The starting design is a nanobody (VHH) modelled against a CoA-binding domain-containing protein from Gemmataceae. Both chains are numbered sequentially, without an antibody numbering scheme.

Target: MAQPTIAIIGASADRAKFSNKAIRAYLKAGYTVYPVHPTATTIEGLTVYPNVAALPVSQLDRASLYLPPAIGVTVLPDLAKLQIGELYLNPGADGPEVIAKAQELGLNALQACSLIAAGFHDDPDA

Starting nanobody: QVQLQESGGGLVQAGGSLRLSCAASGSIIRYLLVGWYRQAPGKQREFVAISDYEGAEYAGSVKGRFTISRDNAKNTVYLQMNSLEPEDTAVYYCNVYGKSGQYWGQGTQVTVSA

Here is the predicted structure of the unmutated complex.
Amino acid sequence: MAQPTIAIIGASADRAKFSNKAIRAYLKAGYTVYPVHPTATTIEGLTVYPNVAALPVSQLDRASLYLPPAIGVTVLPDLAKLQIGELYLNPGADGPEVIAKAQELGLNALQACSLIAAGFHDDPDA
Amino acid sequence: QVQLQESGGGLVQAGGSLRLSCAASGSIIRYLLVGWYRQAPGKQREFVAISDYEGAEYAGSVKGRFTISRDNAKNTVYLQMNSLEPEDTAVYYCNVYGKSGQYWGQGTQVTVSA
Repeated sequence: MAQPTIAIIGASADRAKFSNKAIRAYLKAGYTVYPVHPTATTIEGLTVYPNVAALPVSQLDRASLYLPPAIGVTVLPDLAKLQIGELYLNPGADGPEVIAKAQELGLNALQACSLIAAGFHDDPDA
Repeated sequence: QVQLQESGGGLVQAGGSLRLSCAASGSIIRYLLVGWYRQAPGKQREFVAISDYEGAEYAGSVKGRFTISRDNAKNTVYLQMNSLEPEDTAVYYCNVYGKSGQYWGQGTQVTVSA
């Protein structure tokens, strides 16, 4: 049975960071989670991949970006090589240069929070 | 839908402090994520701070100087801005993150003079 998949780009072992909270939320939601961080090897018991090119998949249901815009913009070409359902540009990663580059590369980018999208909280006014 | 109204902006000298408030028309406690963005003249809107119920994250340019907080009983989000610099001059917007999008305030002007 195929579980939905998500890559958390800019993952952190610090449980106070939103990227770590997102890892835990998506694990709870039944996703296979691929943390991406340049130097960490294990986060929340998961194997960490050093970059997007190292991911062991050609397709992701979701990708979630937790990087400053100057760095995040450089990761997008590798993401564009994958089949990605939704690319979440979380708060702090949603700079105009990232949005423009994602659009240029044809990525389905959403200025939204992947933590909320995991079903952590409902929108009380939607 | 929730309506957000910022206040507390104004003119301040470099090195000074301001506290911005963002009053919500509805219950703010139901929104996990609340935030502040700013837009300087001639620039696009940029991230400043975001908070959930437990902690916060900040843009590098404001970290250590700005503090986001929320008072759920008053349905208000705050941004305490210390050690202000002229480059902090901008219109400041609060927002909340819903499942289907973001809800924005109208903005409050902060001007930091040298």

In CDR1, the binder's R30 and Y31 lie against target P124, while L32 and L33 cover a largely hydrophobic patch that includes target F18, C113, L115 and I116. CDR2 surrounds F18 with I50, D52 and E57, and its D52 and E54 form salt bridges to target K21. In CDR3, Y97 rests on target P91 and K99 on D123. The framework also takes part, with Y37 on target D94, Q44 on P96 and F47 on P91 and G92.

All structures and effects here come from structure prediction, so real binding may differ. Each mutant is compared with the reference, the best design so far, which is initially the starting design.

The first mutant combines D52W in CDR2 with K99R in CDR3, and predicted affinity is much lower. No reliable complex emerges. Tryptophan cannot replace D52's salt bridge to target K21 and may crowd F18, but the two substitutions cannot be separated here.

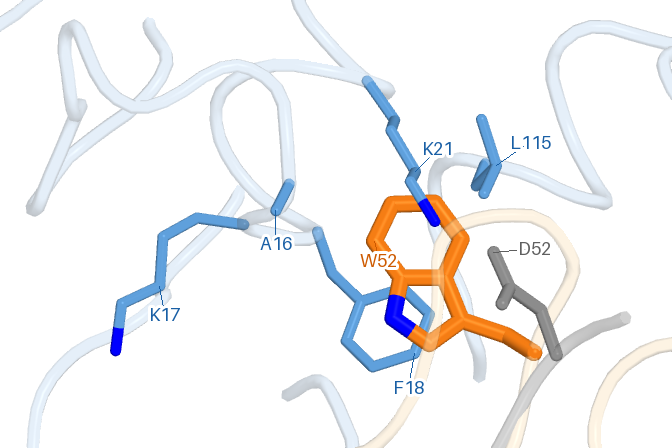
D52W laid onto the reference pose near target F18 and K21, with the old side chain gray, the new one orange and target residues blue. Throughout, dashed lines are the polar contacts of just the one model drawn; the discussion ignores those that don't recur across predictions.

With E57R in CDR2 and G98R in CDR3, predicted binding is weaker. Position 98 goes from hardly reaching the target to forming salt bridges with its D123 and D125. R57 still touches target F18, but trades the glutamate's hydrogen bond to that residue's backbone for one to the backbone of P91, and binder Y31 leaves target P124. New charge pairs do not guarantee a net gain.

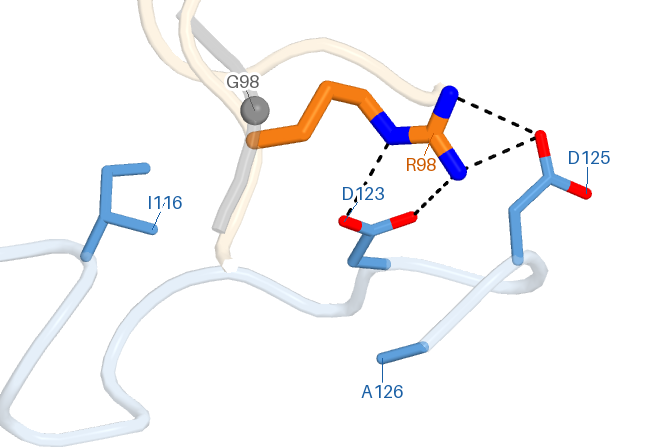
G98R with target I116, D123 and D125.

Pairing Y31R in CDR1 with K99R increases predicted affinity. Y31 touched target P124 and hydrogen-bonded to D125; R31 instead meets D122 through a salt bridge and a backbone-to-backbone hydrogen bond. R99 keeps the lysine's contacts with target D123 and adds a hydrogen bond to the backbone of A117. Arginine plausibly suits this acidic end of the target, though the credit belongs to the pair. This mutant becomes the reference.

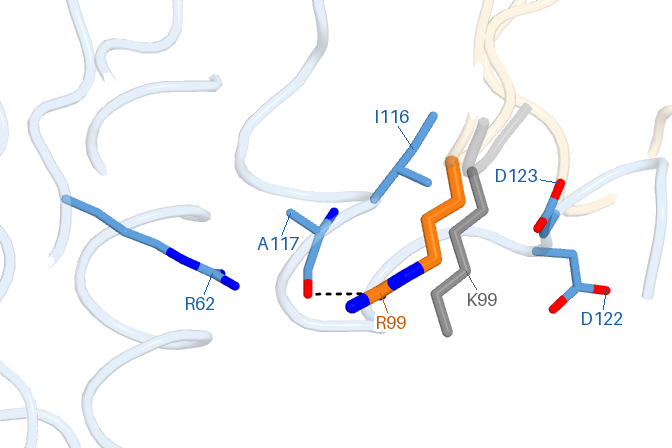
K99R with target A117, D122 and D123.

Next come L33Y in CDR1 and I50Y in CDR2, whose predicted effect is strongly negative. In the reference both residues touch target F18, with L33 also against C113, I116 and H121, and I50 against P91. The mutant cannot be placed with confidence, perhaps because two bulky, hydroxyl-bearing rings do not fit this nonpolar space.

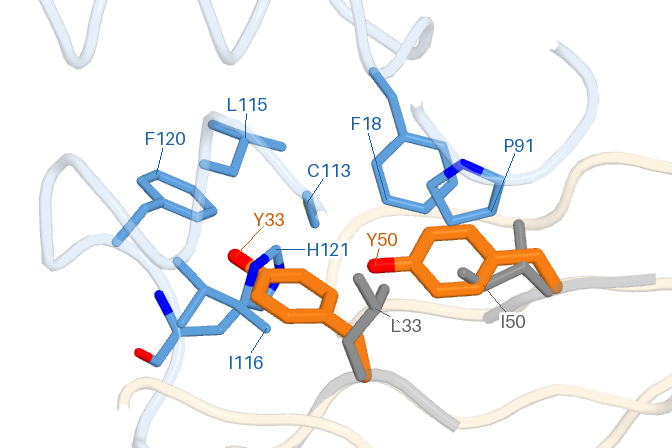
L33Y and I50Y laid onto the reference pose, with target F18, P91, C113 and I116.

Introducing L33H together with Y97H in CDR3 lowers predicted affinity. H33 stays near target C113 and I116 and gains L115, but loses the leucine's contact with F18. H97 keeps target P91 and exchanges I116 for A112. Histidine is probably too polar a substitute at one or both sites.

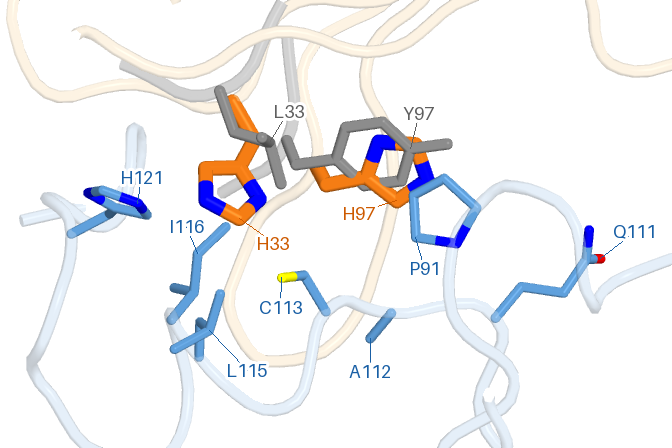
L33H and Y97H with target P91, A112, C113 and I116.

For S27G in CDR1 plus D52E, predicted binding is much weaker. Glycine gives up the serine's hydrogen bond to the backbone of target P124. E52 keeps the aspartate's contacts with target F18, K21 and H121, but binder E54 loses its own salt bridge to K21. The longer acid may disturb the arrangement around that lysine even though charge is conserved.

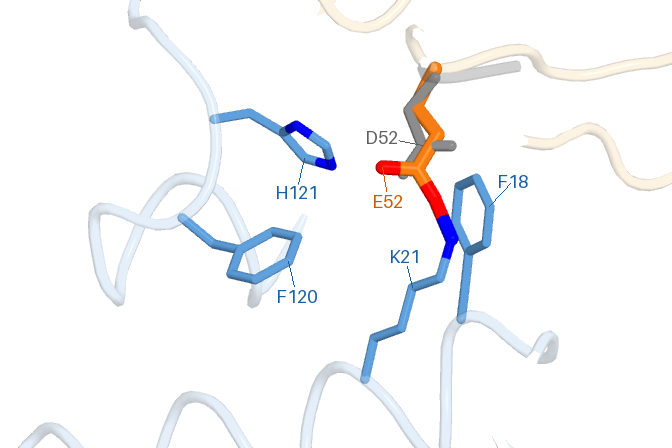
D52E with target F18, K21 and H121.

When D52T is combined with Y103F in CDR3, predicted affinity decreases sharply and the binding mode becomes uncertain. Threonine lacks the charge that pairs with target K21, and phenylalanine lacks the hydroxyl with which Y103 presumably hydrogen-bonds to target D125. Either loss could matter.

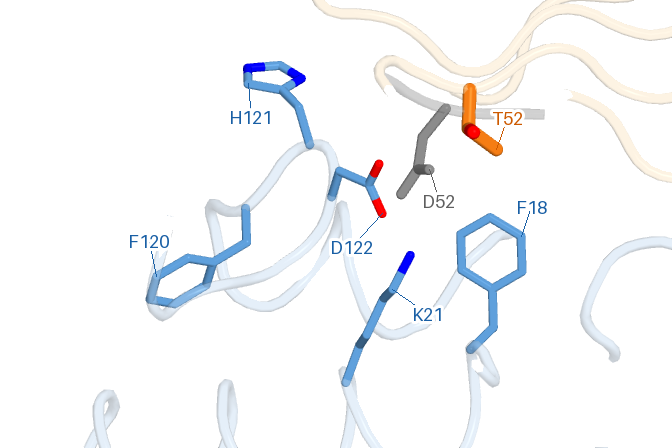
D52T with target F18, K21 and H121.

S27R on its own leaves predicted affinity about the same. Like serine, arginine hydrogen-bonds to the backbone of target P124. It also leans on that proline, while binder V2 loses contact with it. The position appears tolerant of size, and the reference stays unchanged.

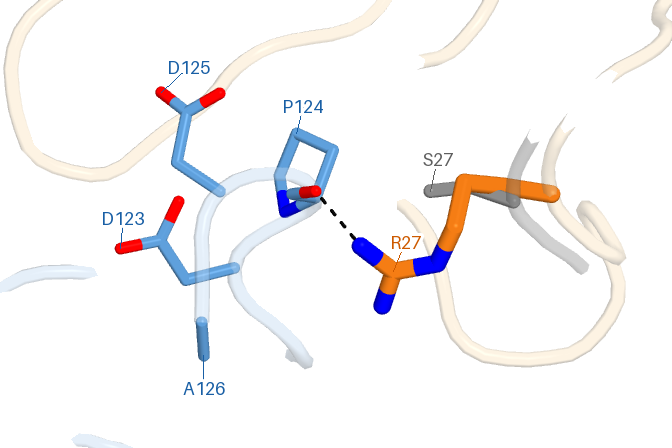
S27R with target D123, P124 and D125.

The single substitution E57G weakens predicted binding. The glutamate lies against target F18 and hydrogen-bonds to its backbone, whereas glycine scarcely reaches it. The side chain evidently contributes, but this mutant cannot tell us whether through its bulk or its hydrogen bond.

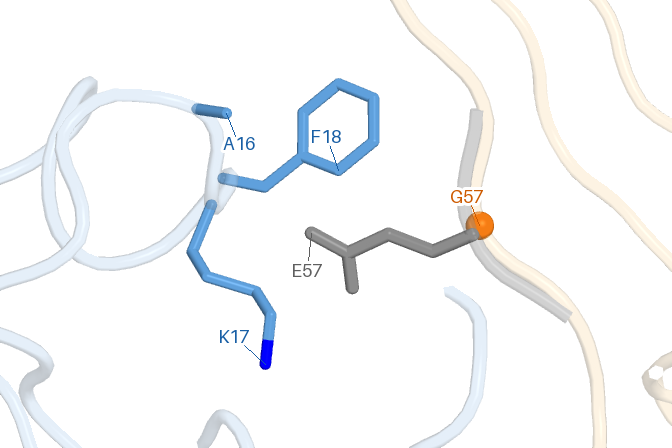
E57G with target A16, K17 and F18.

With Y97T alone, predicted affinity is much lower, and the complex is no longer modelled reliably. The tyrosine covers target P91 and I116. Aromatic rings stack well against proline, and threonine is probably too short to fill the same space.

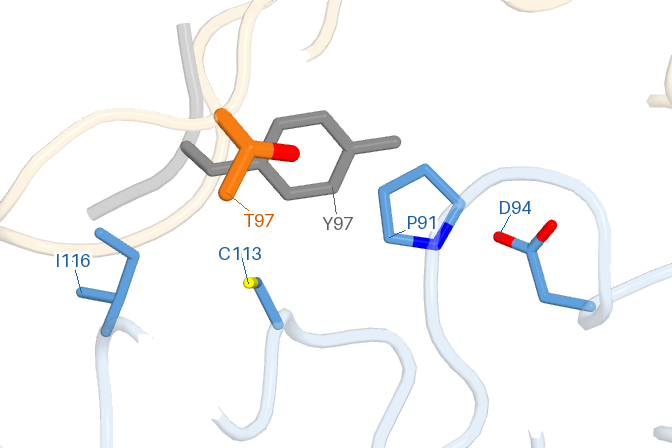
Y97T with target P91, C113 and I116.

I50F with V96I in CDR3 has essentially no predicted effect. F50 touches target F18 and P91 just as isoleucine does, and I96 keeps the valine's contact with P124. Position 50 can therefore hold a ring, which suggests that the earlier L33Y and I50Y result stems from position 33 or the added hydroxyl. Neither substitution is kept.

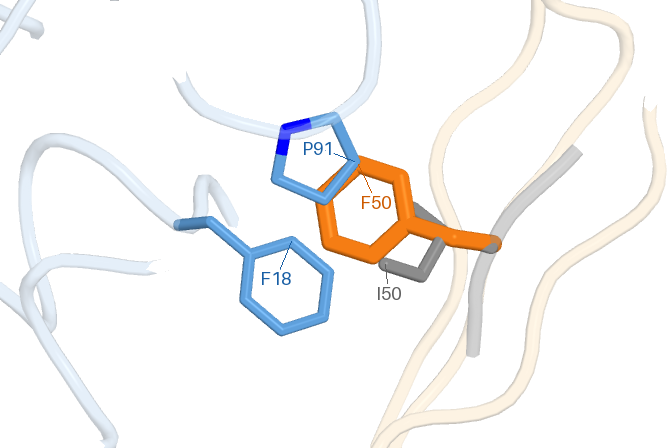
I50F with target F18 and P91.

The CDR3 pair G98T and Q102R gives stronger predicted binding. Q102 hydrogen-bonded to the backbone of target Q111, while R102 forms a salt bridge with D94. T98, much like the glycine, only brushes the target at I116. Binder V96 and Y103 no longer rest against target P124, and L33 leaves H121. The salt bridge is the visible gain, but threonine might also shape the loop. Both substitutions enter the reference.

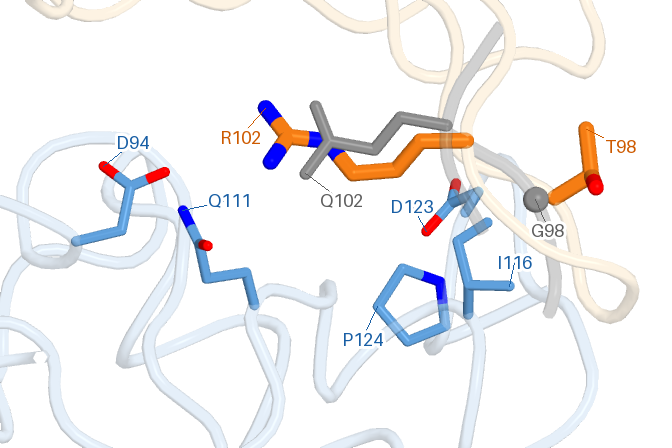
G98T and Q102R with target D94, Q111 and I116.

Combining Y97F with R102G produces a large decrease in predicted affinity. Glycine removes the salt bridge to target D94, and phenylalanine removes the hydroxyl from the ring lying on P91 and C113. With no dependable pose, the contacts cannot show which matters more.

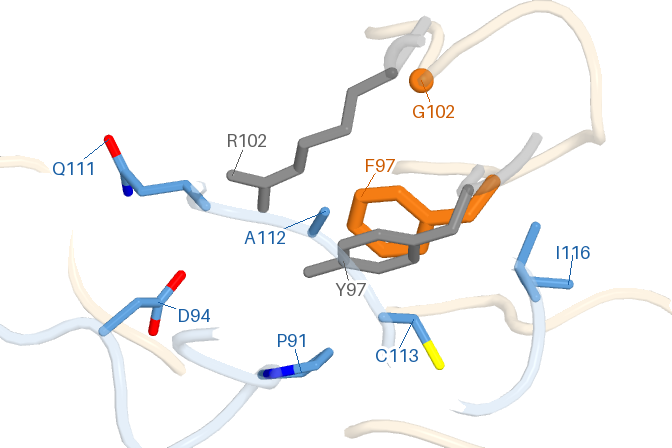
Y97F and R102G laid onto the reference pose, with target P91, D94 and C113.

For D52E with E57W, the predicted effect is strongly negative, again without a well-defined complex. Both CDR2 positions border target F18. One substitution lengthens the acid that pairs with target K21, and the other replaces the hydrogen bond partner of the F18 backbone with a bulky ring.

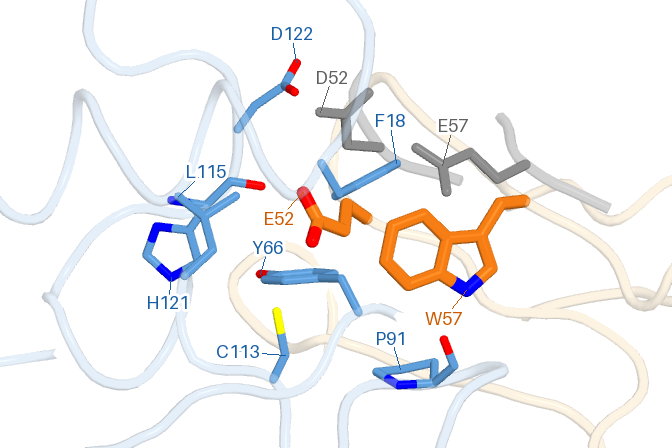
D52E and E57W with target F18, P91 and H121.

A56W in CDR2 together with Y97F gives lower predicted affinity. Despite its size, W56 only grazes target F18, as alanine does. F97 keeps target P91 and C113 and adds I116, so the contacts do not explain the decline. Phenylalanine can evidently sit here, hinting that R102G contributes to the larger drop seen with that pairing.

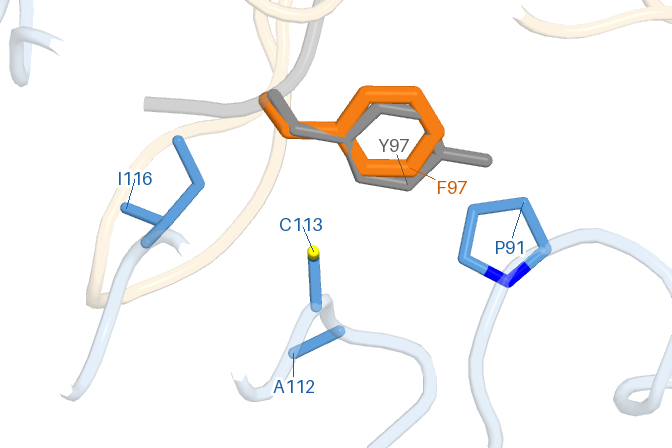
Y97F with target P91, C113 and I116.

Predicted binding with Y53W, in CDR2, is weaker. The tyrosine has no consistent target contact, and tryptophan only skims target F120. The extra bulk gains little interface, and the contacts offer no clear cause for the loss.

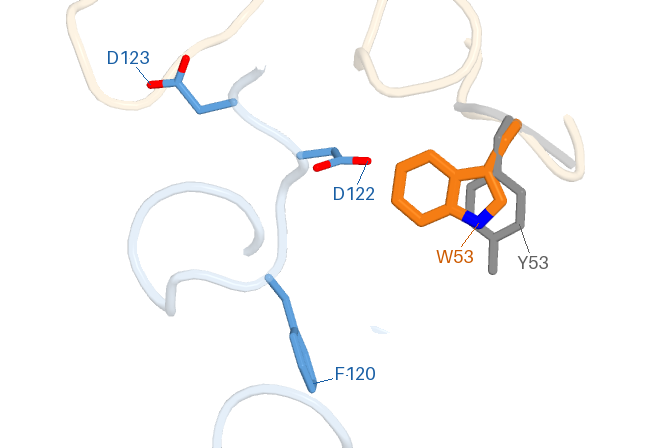
Y53W with target F120, D122 and D123.

E57L alone decreases predicted affinity. Leucine keeps contact with target F18 but cannot hydrogen-bond to its backbone, and binder R31 sits less closely against target D122. Taken with E57G, this suggests that bulk is not enough at position 57 and that the glutamate's hydrogen bond matters.

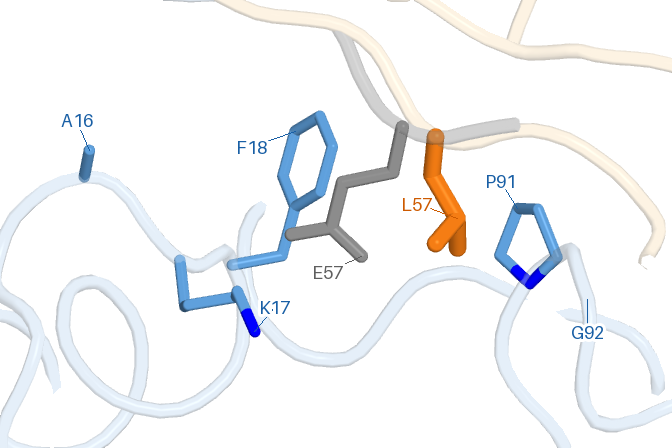
E57L with target A16, K17 and F18.

With D52T and R99G, predicted binding is far weaker. T52 still touches target F18 but loses the salt bridge to K21. In this reference R99 only lightly contacts the target, as does its glycine replacement. The whole binder shifts: Y53 moves onto target F18 and L115, while Y37 loses its hydrogen bond to target D94 and Q44 leaves P96. Losing an anchor at K21 may contribute, although glycine could also loosen CDR3.

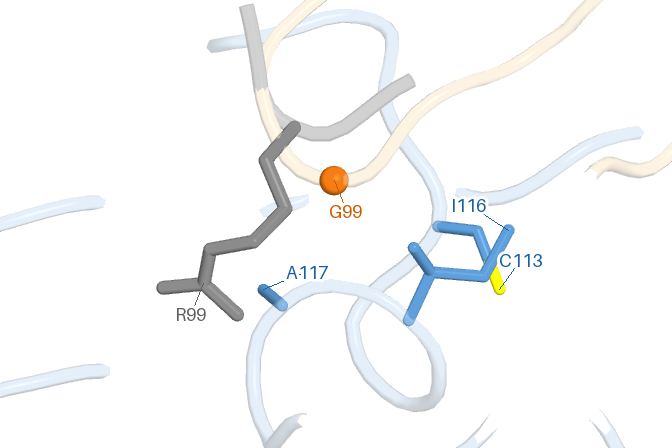
R99G with target C113, I116 and A117, the old binder laid onto the new pose.

The CDR2 substitution G55S raises predicted affinity. Where glycine hardly reaches target F18, serine rests against it and hydrogen-bonds to target K21 and the backbone of A16. A small polar side chain seems to fill a gap without displacing the neighboring acids. This mutant becomes the reference.

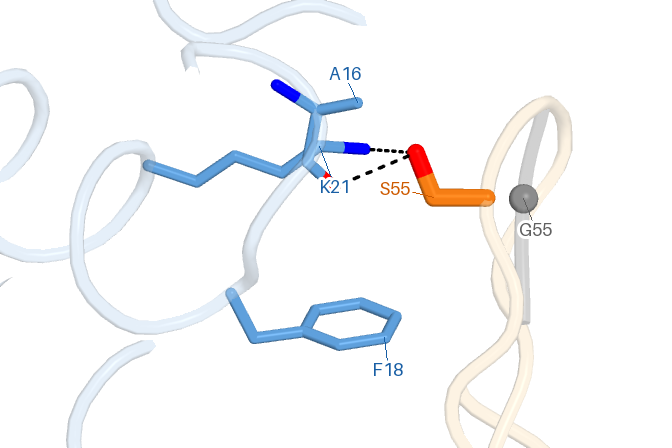
G55S with target A16, F18 and K21.

That reference is the best design overall. It carries Y31R, G55S, G98T, K99R and Q102R, its interface is modelled with confidence, and its predicted affinity is much higher than that of the starting design.

Final nanobody: QVQLQESGGGLVQAGGSLRLSCAASGSIIRRLLVGWYRQAPGKQREFVAISDYESAEYAGSVKGRFTISRDNAKNTVYLQMNSLEPEDTAVYYCNVYTRSGRYWGQGTQVTVSA

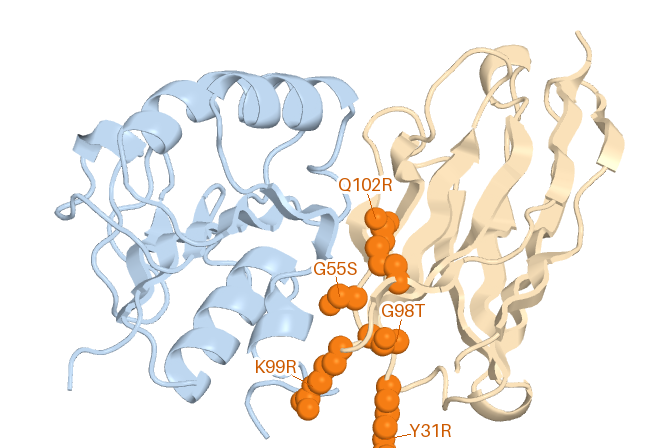
The final complex, with the target pale blue, the binder pale orange and side chains that differ from the start as orange spheres.

The predictions favor a binder that encloses target F18 and K21 with closely fitted side chains: acids at 52 and 54 for the lysine, serine at 55, and glutamate at 57 for the F18 backbone. On the nonpolar surface formed by target F18, P91 and C113, they favor leucine at binder position 33, isoleucine or phenylalanine at 50, and tyrosine at 97. Framework residues Y37, Q44 and F47, never varied here, hold the stretch from target P91 to P96.

Arginine at binder position 31 suits target D122. Arginines at 99 and 102 also arrive in favorable pairs, but neither is among the final model's main contacts, so their roles are less certain. The predictions argue against replacing E57, shrinking Y97, or adding tryptophan at 53. They also caution against changing D52, even to glutamate: every mutant that does so has much lower predicted affinity, although each carries a second substitution.